Researcher: The surface in question is mostly loop, with a little helix and some strand beside it. It is rich in glycine, so much of the target's backbone lies open, and it also offers a few oily side chains, acidic glutamates and a histidine. What is the target, and what covers this surface?

Modeller: The target is an RNA-binding S4 domain-containing protein from the Terrabacteria group, and the binder is a nanobody. Nobody has measured how tightly any of these designs bind: the structures and the binding outcomes alike are computed predictions.

Researcher: Here are the two starting sequences, each numbered straight along the chain as shown.

Target: MKTIPITTEFIKLQDLMKLANVVETGGEAKERIQGGEVLVNGEVCTMRGKKIRPGDDVCFAGKHYTVKYAD

Starting nanobody: EVQLVESGGGLVRAGGSLRLSCAASLRSPNLVIVAMGWFRQDPGKEREFVAAISWSSGKTSYPDSVKGRFTISKDNARNAVYLQMNNLKPEDTAVYYCAVYAELRRLLITTRYWGQGTQVTVSS

Computed backbone of the complex, before any changes:
Amino acid sequence: MKTIPITTEFIKLQDLMKLANVVETGGEAKERIQGGEVLVNGEVCTMRGKKIRPGDDVCFAGKHYTVKYAD
Amino acid sequence: EVQLVESGGGLVRAGGSLRLSCAASLRSPNLVIVAMGWFRQDPGKEREFVAAISWSSGKTSYPDSVKGRFTISKDNARNAVYLQMNNLKPEDTAVYYCAVYAELRRLLITTRYWGQGTQVTVSS
């Protein structure tokens, strides 16, 4: 489990993947999300703009990610 | 570690129906199913997401291209998933792949496993 700090109410799924350094570009994020490689809260998610908030579990590249509000 | 057996493909006229089935065999007691789904692929193109179902909640997901026509369902006791395809169109012609999202329980590592694929051909 890796926890990513955010300064906004939410982060879009595609942006979370870039911030976590799992993909290098938005195009790569789009391909992986639309290819069904990402689960949000145990459900396959193909929406690049899915809003991720503290308490959400995101699984991609075999690992789990969550977010927290930065201080 | 995971074996997937697909069935139900074939040739059907436009407007017809087919039902695909897929059963998963997990060879490790530490592997659990998180979700199962269906993808399809035309030659020379990337696989396209078709349907998924969460193993615990039963929530389903579909792209707009098949919503209202395709229904995914599951049988947890058999580790099986089904795809009911109604009102089939020629553009639904593809190889359909079953997928299982399996997690290694103690490591929280989730891997997607694929079946061999079954051909669906919709003639006009």
């Amino acid at each position: 489990m890796k926890t990513i700090p955010i300064t906004t109410e939410f982060i879009k799924l595609q942006d979370l993947m870039k911030l976590a350094n799992v993909v290098e570009t938005g195009g790569e994020a789009k391909e992986r999300i639309q290819g069904g490689e990402v689960l949000v809260n145990g459900e396959v998610c193909t929406m690049r703009g899915k809003k991720i908030r503290p308490g959400d579990d995101v699984c991609f590249a075999g690992k789990h990610y969550t977010v927290k509000y930065a201080d | 570690e995971v074996q997937l057996v697909e069935s139900g493909g074939g040739l059907v006229r436009a407007g017809g129906s087919l039902r695909l089935s897929c059963a998963a065999s997990l060879r490790s007691p530490n592997l659990v199913i998180v979700a199962m789904g269906w993808f399809r692929q035309d030659p020379g193109k990337e696989r396209e997401f078709v349907a998924a179902i969460s193993w615990s909640s039963g929530k389903t997901s579909y792209p707009d291209s098949v919503k209202g026509r395709f229904t995914i369902s599951k049988d947890n006791a058999r580790n099986a998933v089904y795809l009911q395809m109604n009102n089939l169109k020629p553009e639904d012609t593809a190889v359909y792949y079953c997928a299982v999202y399996a997690e290694l329980r103690r490591l929280l590592i989730t891997t997607r496993y694929w079946g061999q694929g079954t051909q669906v051909t919709v003639s006009s």

The starting design is the first incumbent, meaning the best so far. Take S61L with L108F. Binder S61, in CDR2, only grazes the target's V44, while binder L108, in CDR3, hydrogen-bonds through its backbone to the target's H64. What would you expect the pair to do to the strength of binding, if anything?

Modeller: Probably nothing; predicted binding is about the same, and the incumbent stays. L61 now rests against V44, and F108 keeps the backbone bond to H64, but binder E103 loses its own hydrogen bond to H64. The gain and the loss may offset each other.

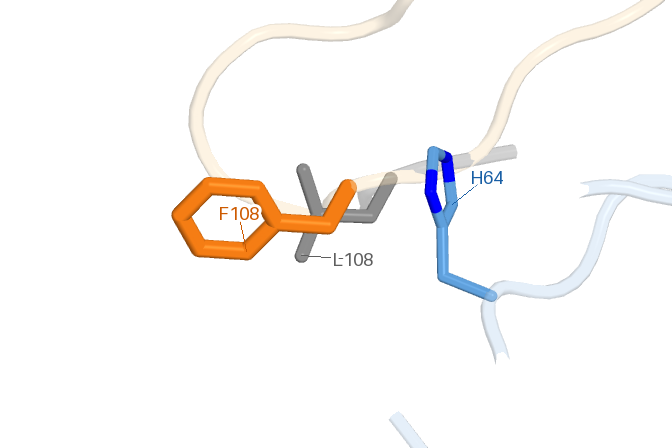
Binder substitution L108F beside the target's H64, with the old side chain gray, the new one orange and the target blue. The close-ups each come from a single predicted structure, whose polar contacts are dashed; the text follows the consensus of the predictions, so the two can differ.

Researcher: Next is T110L, in CDR3. T110 touches the target's C59 and shares a backbone-to-backbone hydrogen bond with G62. If this were the only difference from the incumbent, would binding remain the same?

Modeller: No, it is predicted to increase, and T110L becomes the incumbent. L110 reaches both L39 and C59 on the target, and binder F49 gains contact with G35 and G36. Some contacts go, including R112's hydrogen bond to the backbone of G35. The likely benefit is a larger, oilier side chain against an oily patch.

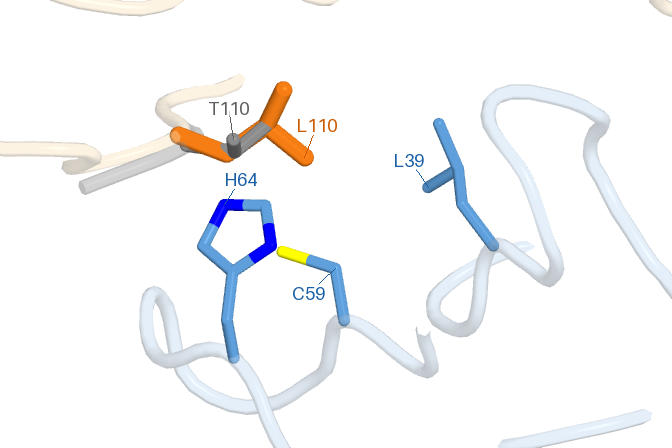
Binder substitution T110L near the target's L39, C59 and H64.

Researcher: Now S54K together with L110R. Binder S54, in CDR2, hydrogen-bonds to the backbone of the target's G42 and sits against E43; L110 covers L39 and C59. Does this design bind more tightly than the incumbent?

Modeller: No, far less tightly, by prediction, so the incumbent holds. The model finds no reliable placement for the changed design, so its new contacts are unknown. Putting a charged arginine where leucine met oily residues is a plausible cause, but S54K came with it and the two can't be separated.

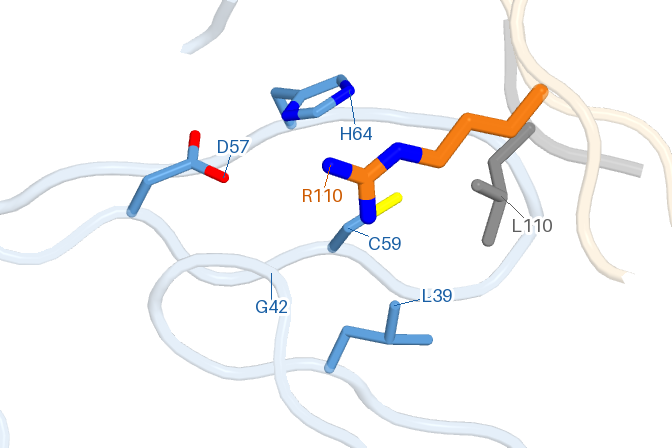
Binder substitution L110R, laid onto the earlier design's pose, near the target's L39, G42, D57, C59 and H64.

Researcher: Consider S61Y alone. In the incumbent, the S61 side chain hydrogen-bonds to the backbone of the target's V44. Does the substitution weaken binding?

Modeller: Yes, by a wide margin in the predictions, and S61 stays. The interface is not modelled with confidence, so no new contacts can be read. Tyrosine may simply be too big here, although the smaller leucine was tolerated at this position when paired with L108F.

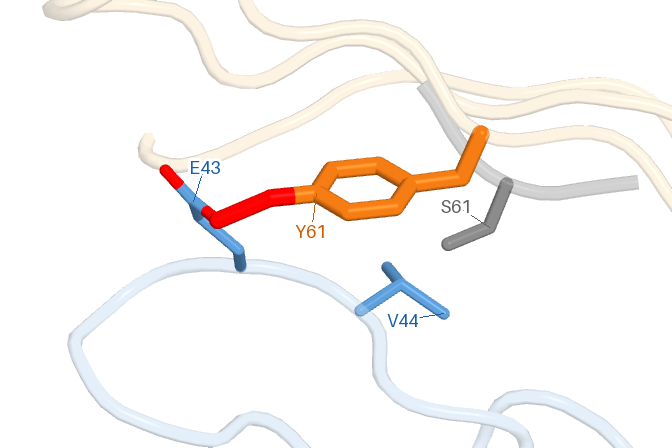
Binder substitution S61Y beside the target's E43 and V44.

Researcher: Then I109P with R112S, both in CDR3. I109 lightly touches the target's G62, and R112 makes slight contact with G35, G36 and E37. Would this design hurt the binder's grip on the target?

Modeller: Yes, it is expected to weaken binding greatly, so neither substitution is kept. Again the predicted pose is too uncertain to show what replaces the old contacts. Proline could stiffen the loop, and serine gives up a positive charge near E37, but nothing here tells the two effects apart.

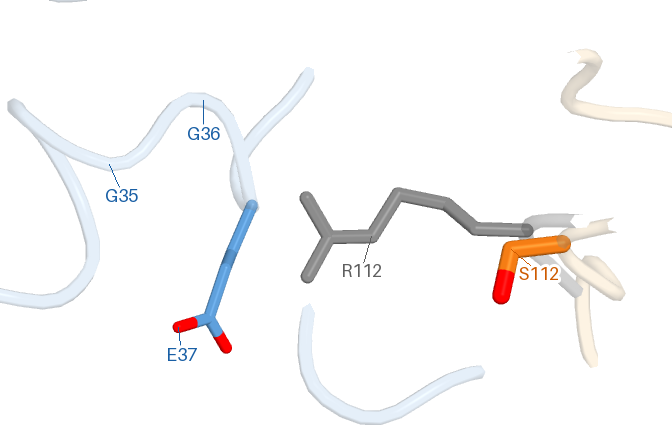
Binder substitution R112S, laid onto the earlier design's pose, near the target's G35, G36 and E37.

Researcher: What about R112E by itself, with R112 still making those slight contacts with G35, G36 and E37? Does it enhance binding to the target?

Modeller: No, it is predicted to reduce binding severely, and R112 remains. There is no trustworthy placement from which to read E112's contacts. The likely problem is charge: the substitution puts a negative side chain near the target's negative E37.

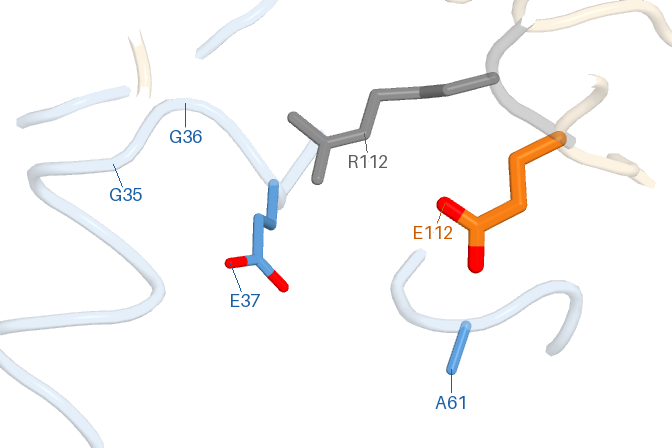
Binder substitution R112E near the target's G35, G36, E37 and A61.

Researcher: Now L108Y with I109E. L108 lightly touches the target's G62 and H64, and I109 lightly touches G62. What would you expect this to do to the strength of binding?

Modeller: Probably strengthen it; the predictions favor this design, and both substitutions enter the incumbent. Y108 lies against the target's M1 and H64 and its side chain hydrogen-bonds to H64, while E109 still only grazes G62. The visible gain is at Y108, whose ring and hydroxyl suit a histidine neighbor, but the pair was not split, so E109 may contribute.

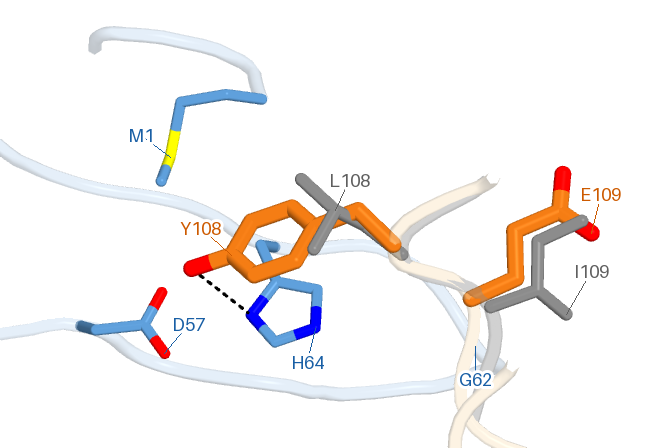
Binder substitutions L108Y and I109E near the target's M1, D57, G62 and H64.

Researcher: Next, K59N in CDR2. K59 sits against the target's E43 and forms a salt bridge with it. If that were the only difference from the incumbent, would binding remain the same?

Modeller: Yes, about the same, as modelled, so K59 stays for now. N59 still lies against E43 and trades the salt bridge for a hydrogen bond. Both side chains give the glutamate a polar partner, which may be why little changes.

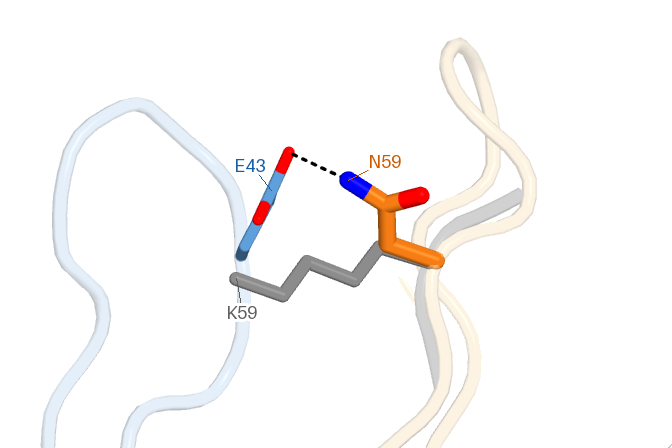
Binder substitution K59N beside the target's E43.

Researcher: Y101K goes to the middle of CDR3. The Y101 side chain hydrogen-bonds to the backbone of the target's G36, and it also covers L39 and V44. Does the lysine design bind more tightly than the incumbent?

Modeller: No, it is predicted to bind far less tightly, and Y101 is retained. The lysine's contacts can't be given, because the modelled pose is not dependable. Lysine lacks the aromatic ring that covered L39 and V44, and it brings a charge to an oily spot.

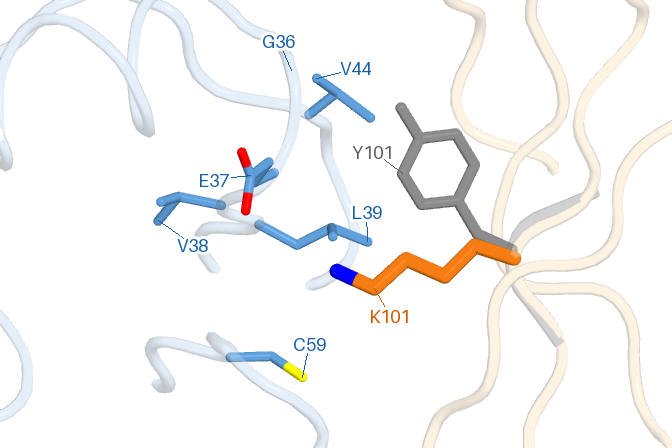
Binder substitution Y101K, laid onto the earlier design's pose, near the target's G36, E37, V38, L39, V44 and C59.

Researcher: Back to position 110 with L110H. L110 touches the target's L39 and C59, and its backbone is bonded to that of G62. Does histidine weaken binding?

Modeller: Yes, it does in the predictions, and leucine stays. The contacts don't explain it: H110 still meets L39 and C59, keeps the backbone bond and adds contact with G62, while binder V34 gains L39. Histidine's greater polarity may be the cost.

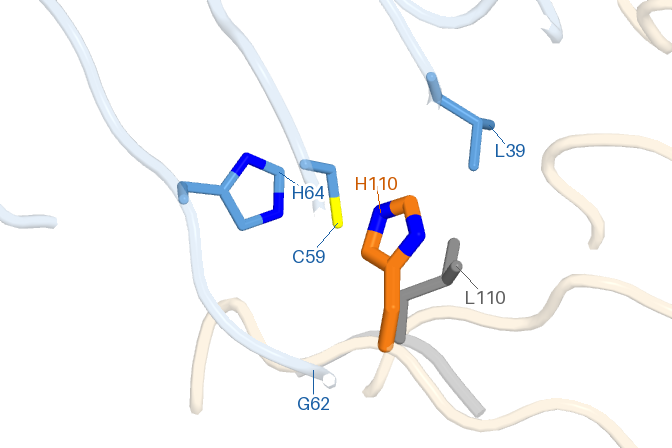
Binder substitution L110H near the target's L39, C59, G62 and H64.

Researcher: And L110I, which stays oily? The starting contacts are the same: L39, C59 and the backbone of G62. Would it hurt the binder's grip?

Modeller: Yes, binding is predicted to weaken, so L110 stands. I110 touches C59 but no longer L39, and binder Y108 loses its hydrogen bond to H64. Isoleucine is as oily as leucine but shaped differently, so shape probably matters here as well as oiliness.

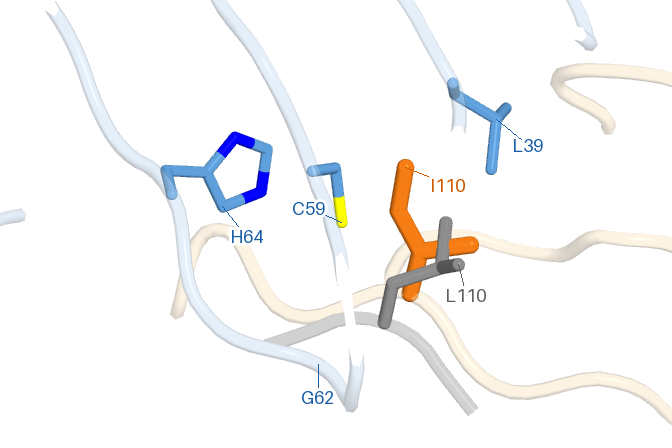
Binder substitution L110I near the target's L39, C59, G62 and H64.

Researcher: Y101F keeps the ring but drops the hydroxyl. Y101 hydrogen-bonds to the backbone of the target's G36 and covers L39 and V44. Does phenylalanine enhance binding?

Modeller: No, it is expected to reduce binding, though not as drastically as lysine did, and Y101 remains. F101 still covers L39 and V44, but the bond to G36 is gone, and so is Y108's bond to H64. The hydroxyl therefore seems to matter in addition to the ring.

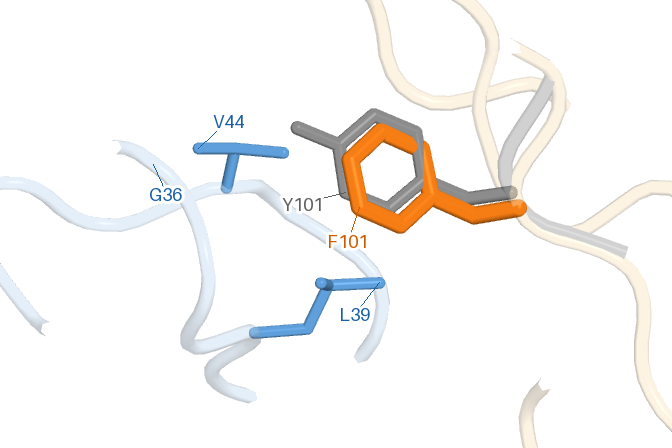
Binder substitution Y101F near the target's G36, L39 and V44.

Researcher: Now S61T in CDR2. The S61 side chain hydrogen-bonds to the backbone of the target's V44. What would you expect threonine to do to the strength of binding?

Modeller: Probably strengthen it, on the computed evidence, and S61T joins the incumbent. T61 keeps the bond to V44 and also rests against T46. Threonine has serine's hydroxyl plus one small methyl group, which likely adds contact without much bulk.

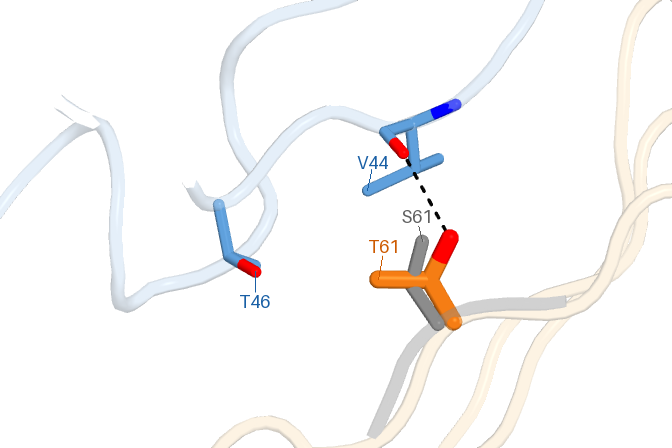
Binder substitution S61T beside the target's V44 and T46.

Researcher: Take K59R. In this incumbent, K59 lies against the target's E43, with no salt bridge modelled. If K59R were the only difference, would binding stay the same?

Modeller: Yes, it is predicted to stay about the same, and the incumbent is unchanged. R59 touches E43 and forms a salt bridge with it. That adds no predicted strength, which fits the earlier asparagine result: a full charge does not seem decisive here.

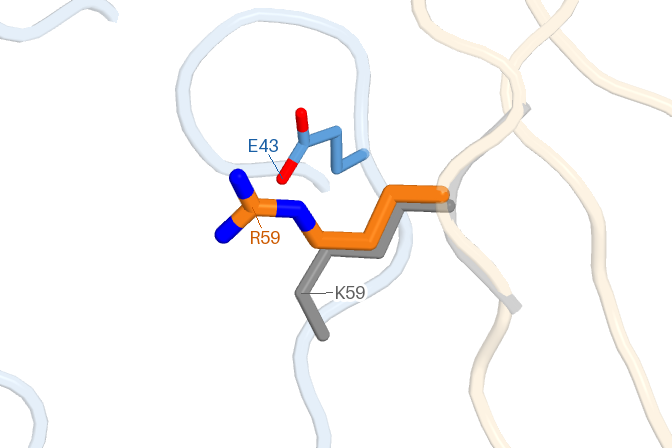
Binder substitution K59R beside the target's E43.

Researcher: L110G removes the side chain that touches the target's L39 and C59, at a position whose backbone is bonded to G62. Does this design bind more tightly than the incumbent?

Modeller: No, it is predicted to bind far less tightly, so L110 stays. G110 keeps the backbone bond but loses both side-chain contacts. Binder K59 gains a salt bridge with E43 and T61 touches V44, while V34 loses G42. The missing oily side chain is the likeliest cause, since the backbone bond survives.

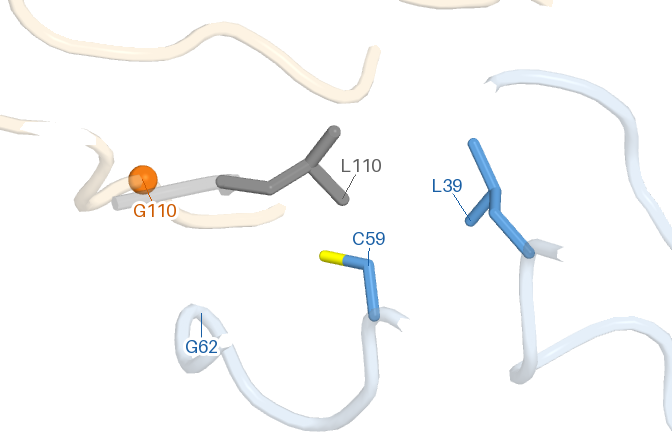
Binder substitution L110G near the target's L39, C59 and G62.

Researcher: Next, S54Y with S57R, both in CDR2. S54 hydrogen-bonds to the backbone of the target's G42 and sits against E43; S57 hydrogen-bonds to E43. Does the pair weaken binding?

Modeller: Yes, heavily, according to the predictions, and both serines are kept. The model can't place this design with confidence, so the new contacts are unknown. Two much larger side chains may crowd the space the serines fill, but the pair doesn't show which one does the harm.

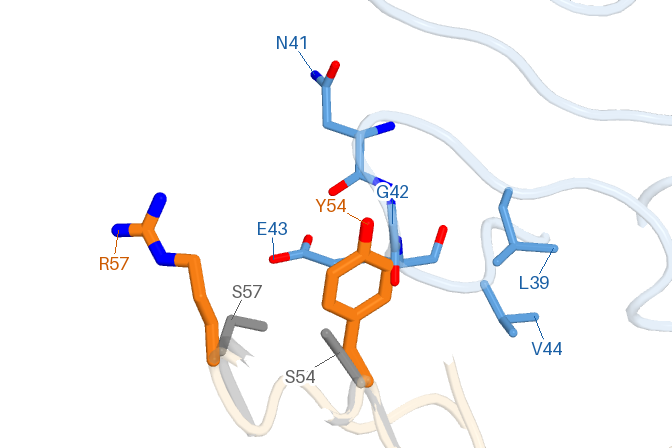
Binder substitutions S54Y and S57R, laid onto the earlier design's pose, near the target's L39, N41, G42, E43 and V44.

Researcher: K59N returns, this time with T111Y in CDR3. K59 lies against the target's E43, and T111 has no lasting contact with the target. Would this design hurt the binder's grip?

Modeller: No, it is predicted to improve it, and both substitutions are carried forward. N59 touches E43 and hydrogen-bonds to it, while Y111 still makes no steady contact with the target. The contacts don't explain the gain. K59N alone made little difference in an earlier incumbent, so T111Y or the combination may matter.

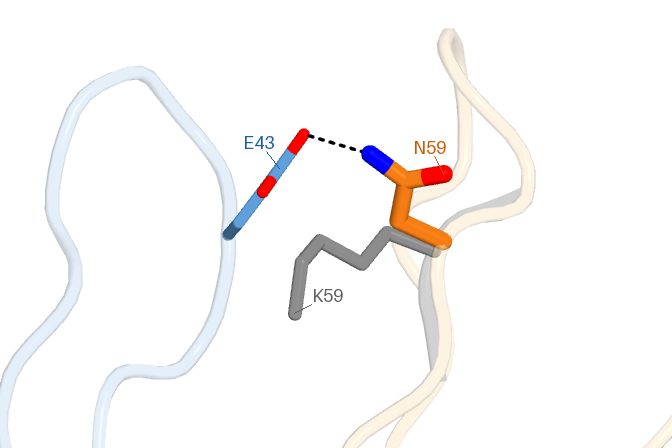
Binder substitution K59N beside the target's E43.

Researcher: Then V34Y, in CDR1, with R112K. V34 sits against the target's G42, and R112 lightly touches G35, G36 and E37. Does this design enhance binding?

Modeller: No, it is predicted to reduce binding, and the incumbent stays. Y34 moves to L39, and K112 still brushes G36 and E37. Binder S54 loses its bond to G42's backbone, and Y108 loses its bond to H64. The bulkier tyrosine may disturb its surroundings, but R112K can't be cleared.

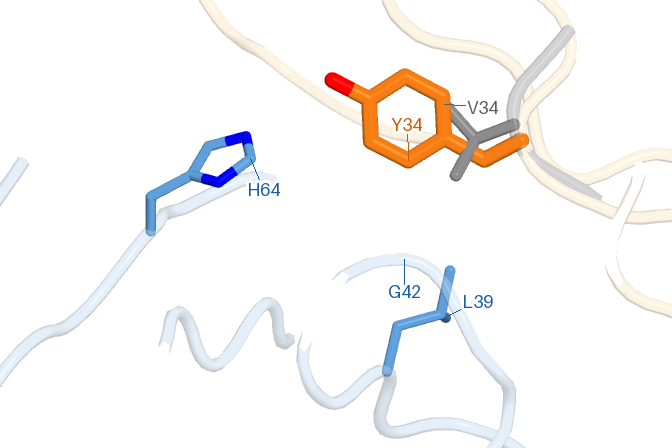
Binder substitution V34Y near the target's L39, G42 and H64.

Researcher: Which design does that leave as the overall best?

Modeller: The one carrying K59N, S61T, L108Y, I109E, T110L and T111Y. It is predicted to bind far more strongly than the starting design, and its interface is modelled with confidence.

Final nanobody: EVQLVESGGGLVRAGGSLRLSCAASLRSPNLVIVAMGWFRQDPGKEREFVAAISWSSGNTTYPDSVKGRFTISKDNARNAVYLQMNNLKPEDTAVYYCAVYAELRRLYELYRYWGQGTQVTVSS

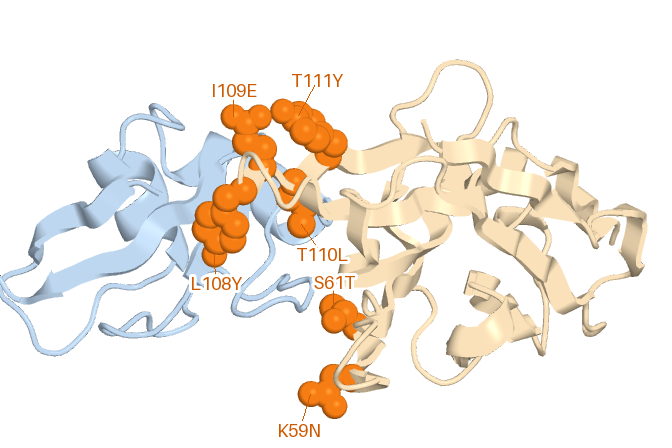
The whole final complex, with the target pale blue, the binder pale orange, and the side chains that differ from the start shown as orange spheres.

Researcher: So what does this target want from a binder?

Modeller: The predictions favor a CDR3 with an oily center and polar contacts around it. At position 110, leucine suits the target's L39 and C59 better than threonine, isoleucine, histidine or glycine; arginine also fared badly, though alongside S54K. Position 101 wants tyrosine, both for its ring over L39 and V44 and for its hydroxyl at G36's backbone. Tyrosine at 108 looks useful against M1 and H64, though it arrived with I109E.

In CDR2, the predictions favor small hydroxyl side chains. Threonine at 61 bonds to V44's backbone and touches T46, whereas tyrosine there is costly. Serines at 54 and 57 serve G42 and E43, and the larger replacements tried there did badly, though always in pairs. Position 59 needs something that can meet E43, and lysine, arginine and asparagine do so about equally well.

What to avoid is a negative charge at 112, near E37. Keeping arginine there, and valine at 34 against G42, is the safer choice, though the evidence on valine comes only from a paired change. T111Y is worth keeping with K59N, but its role remains unexplained.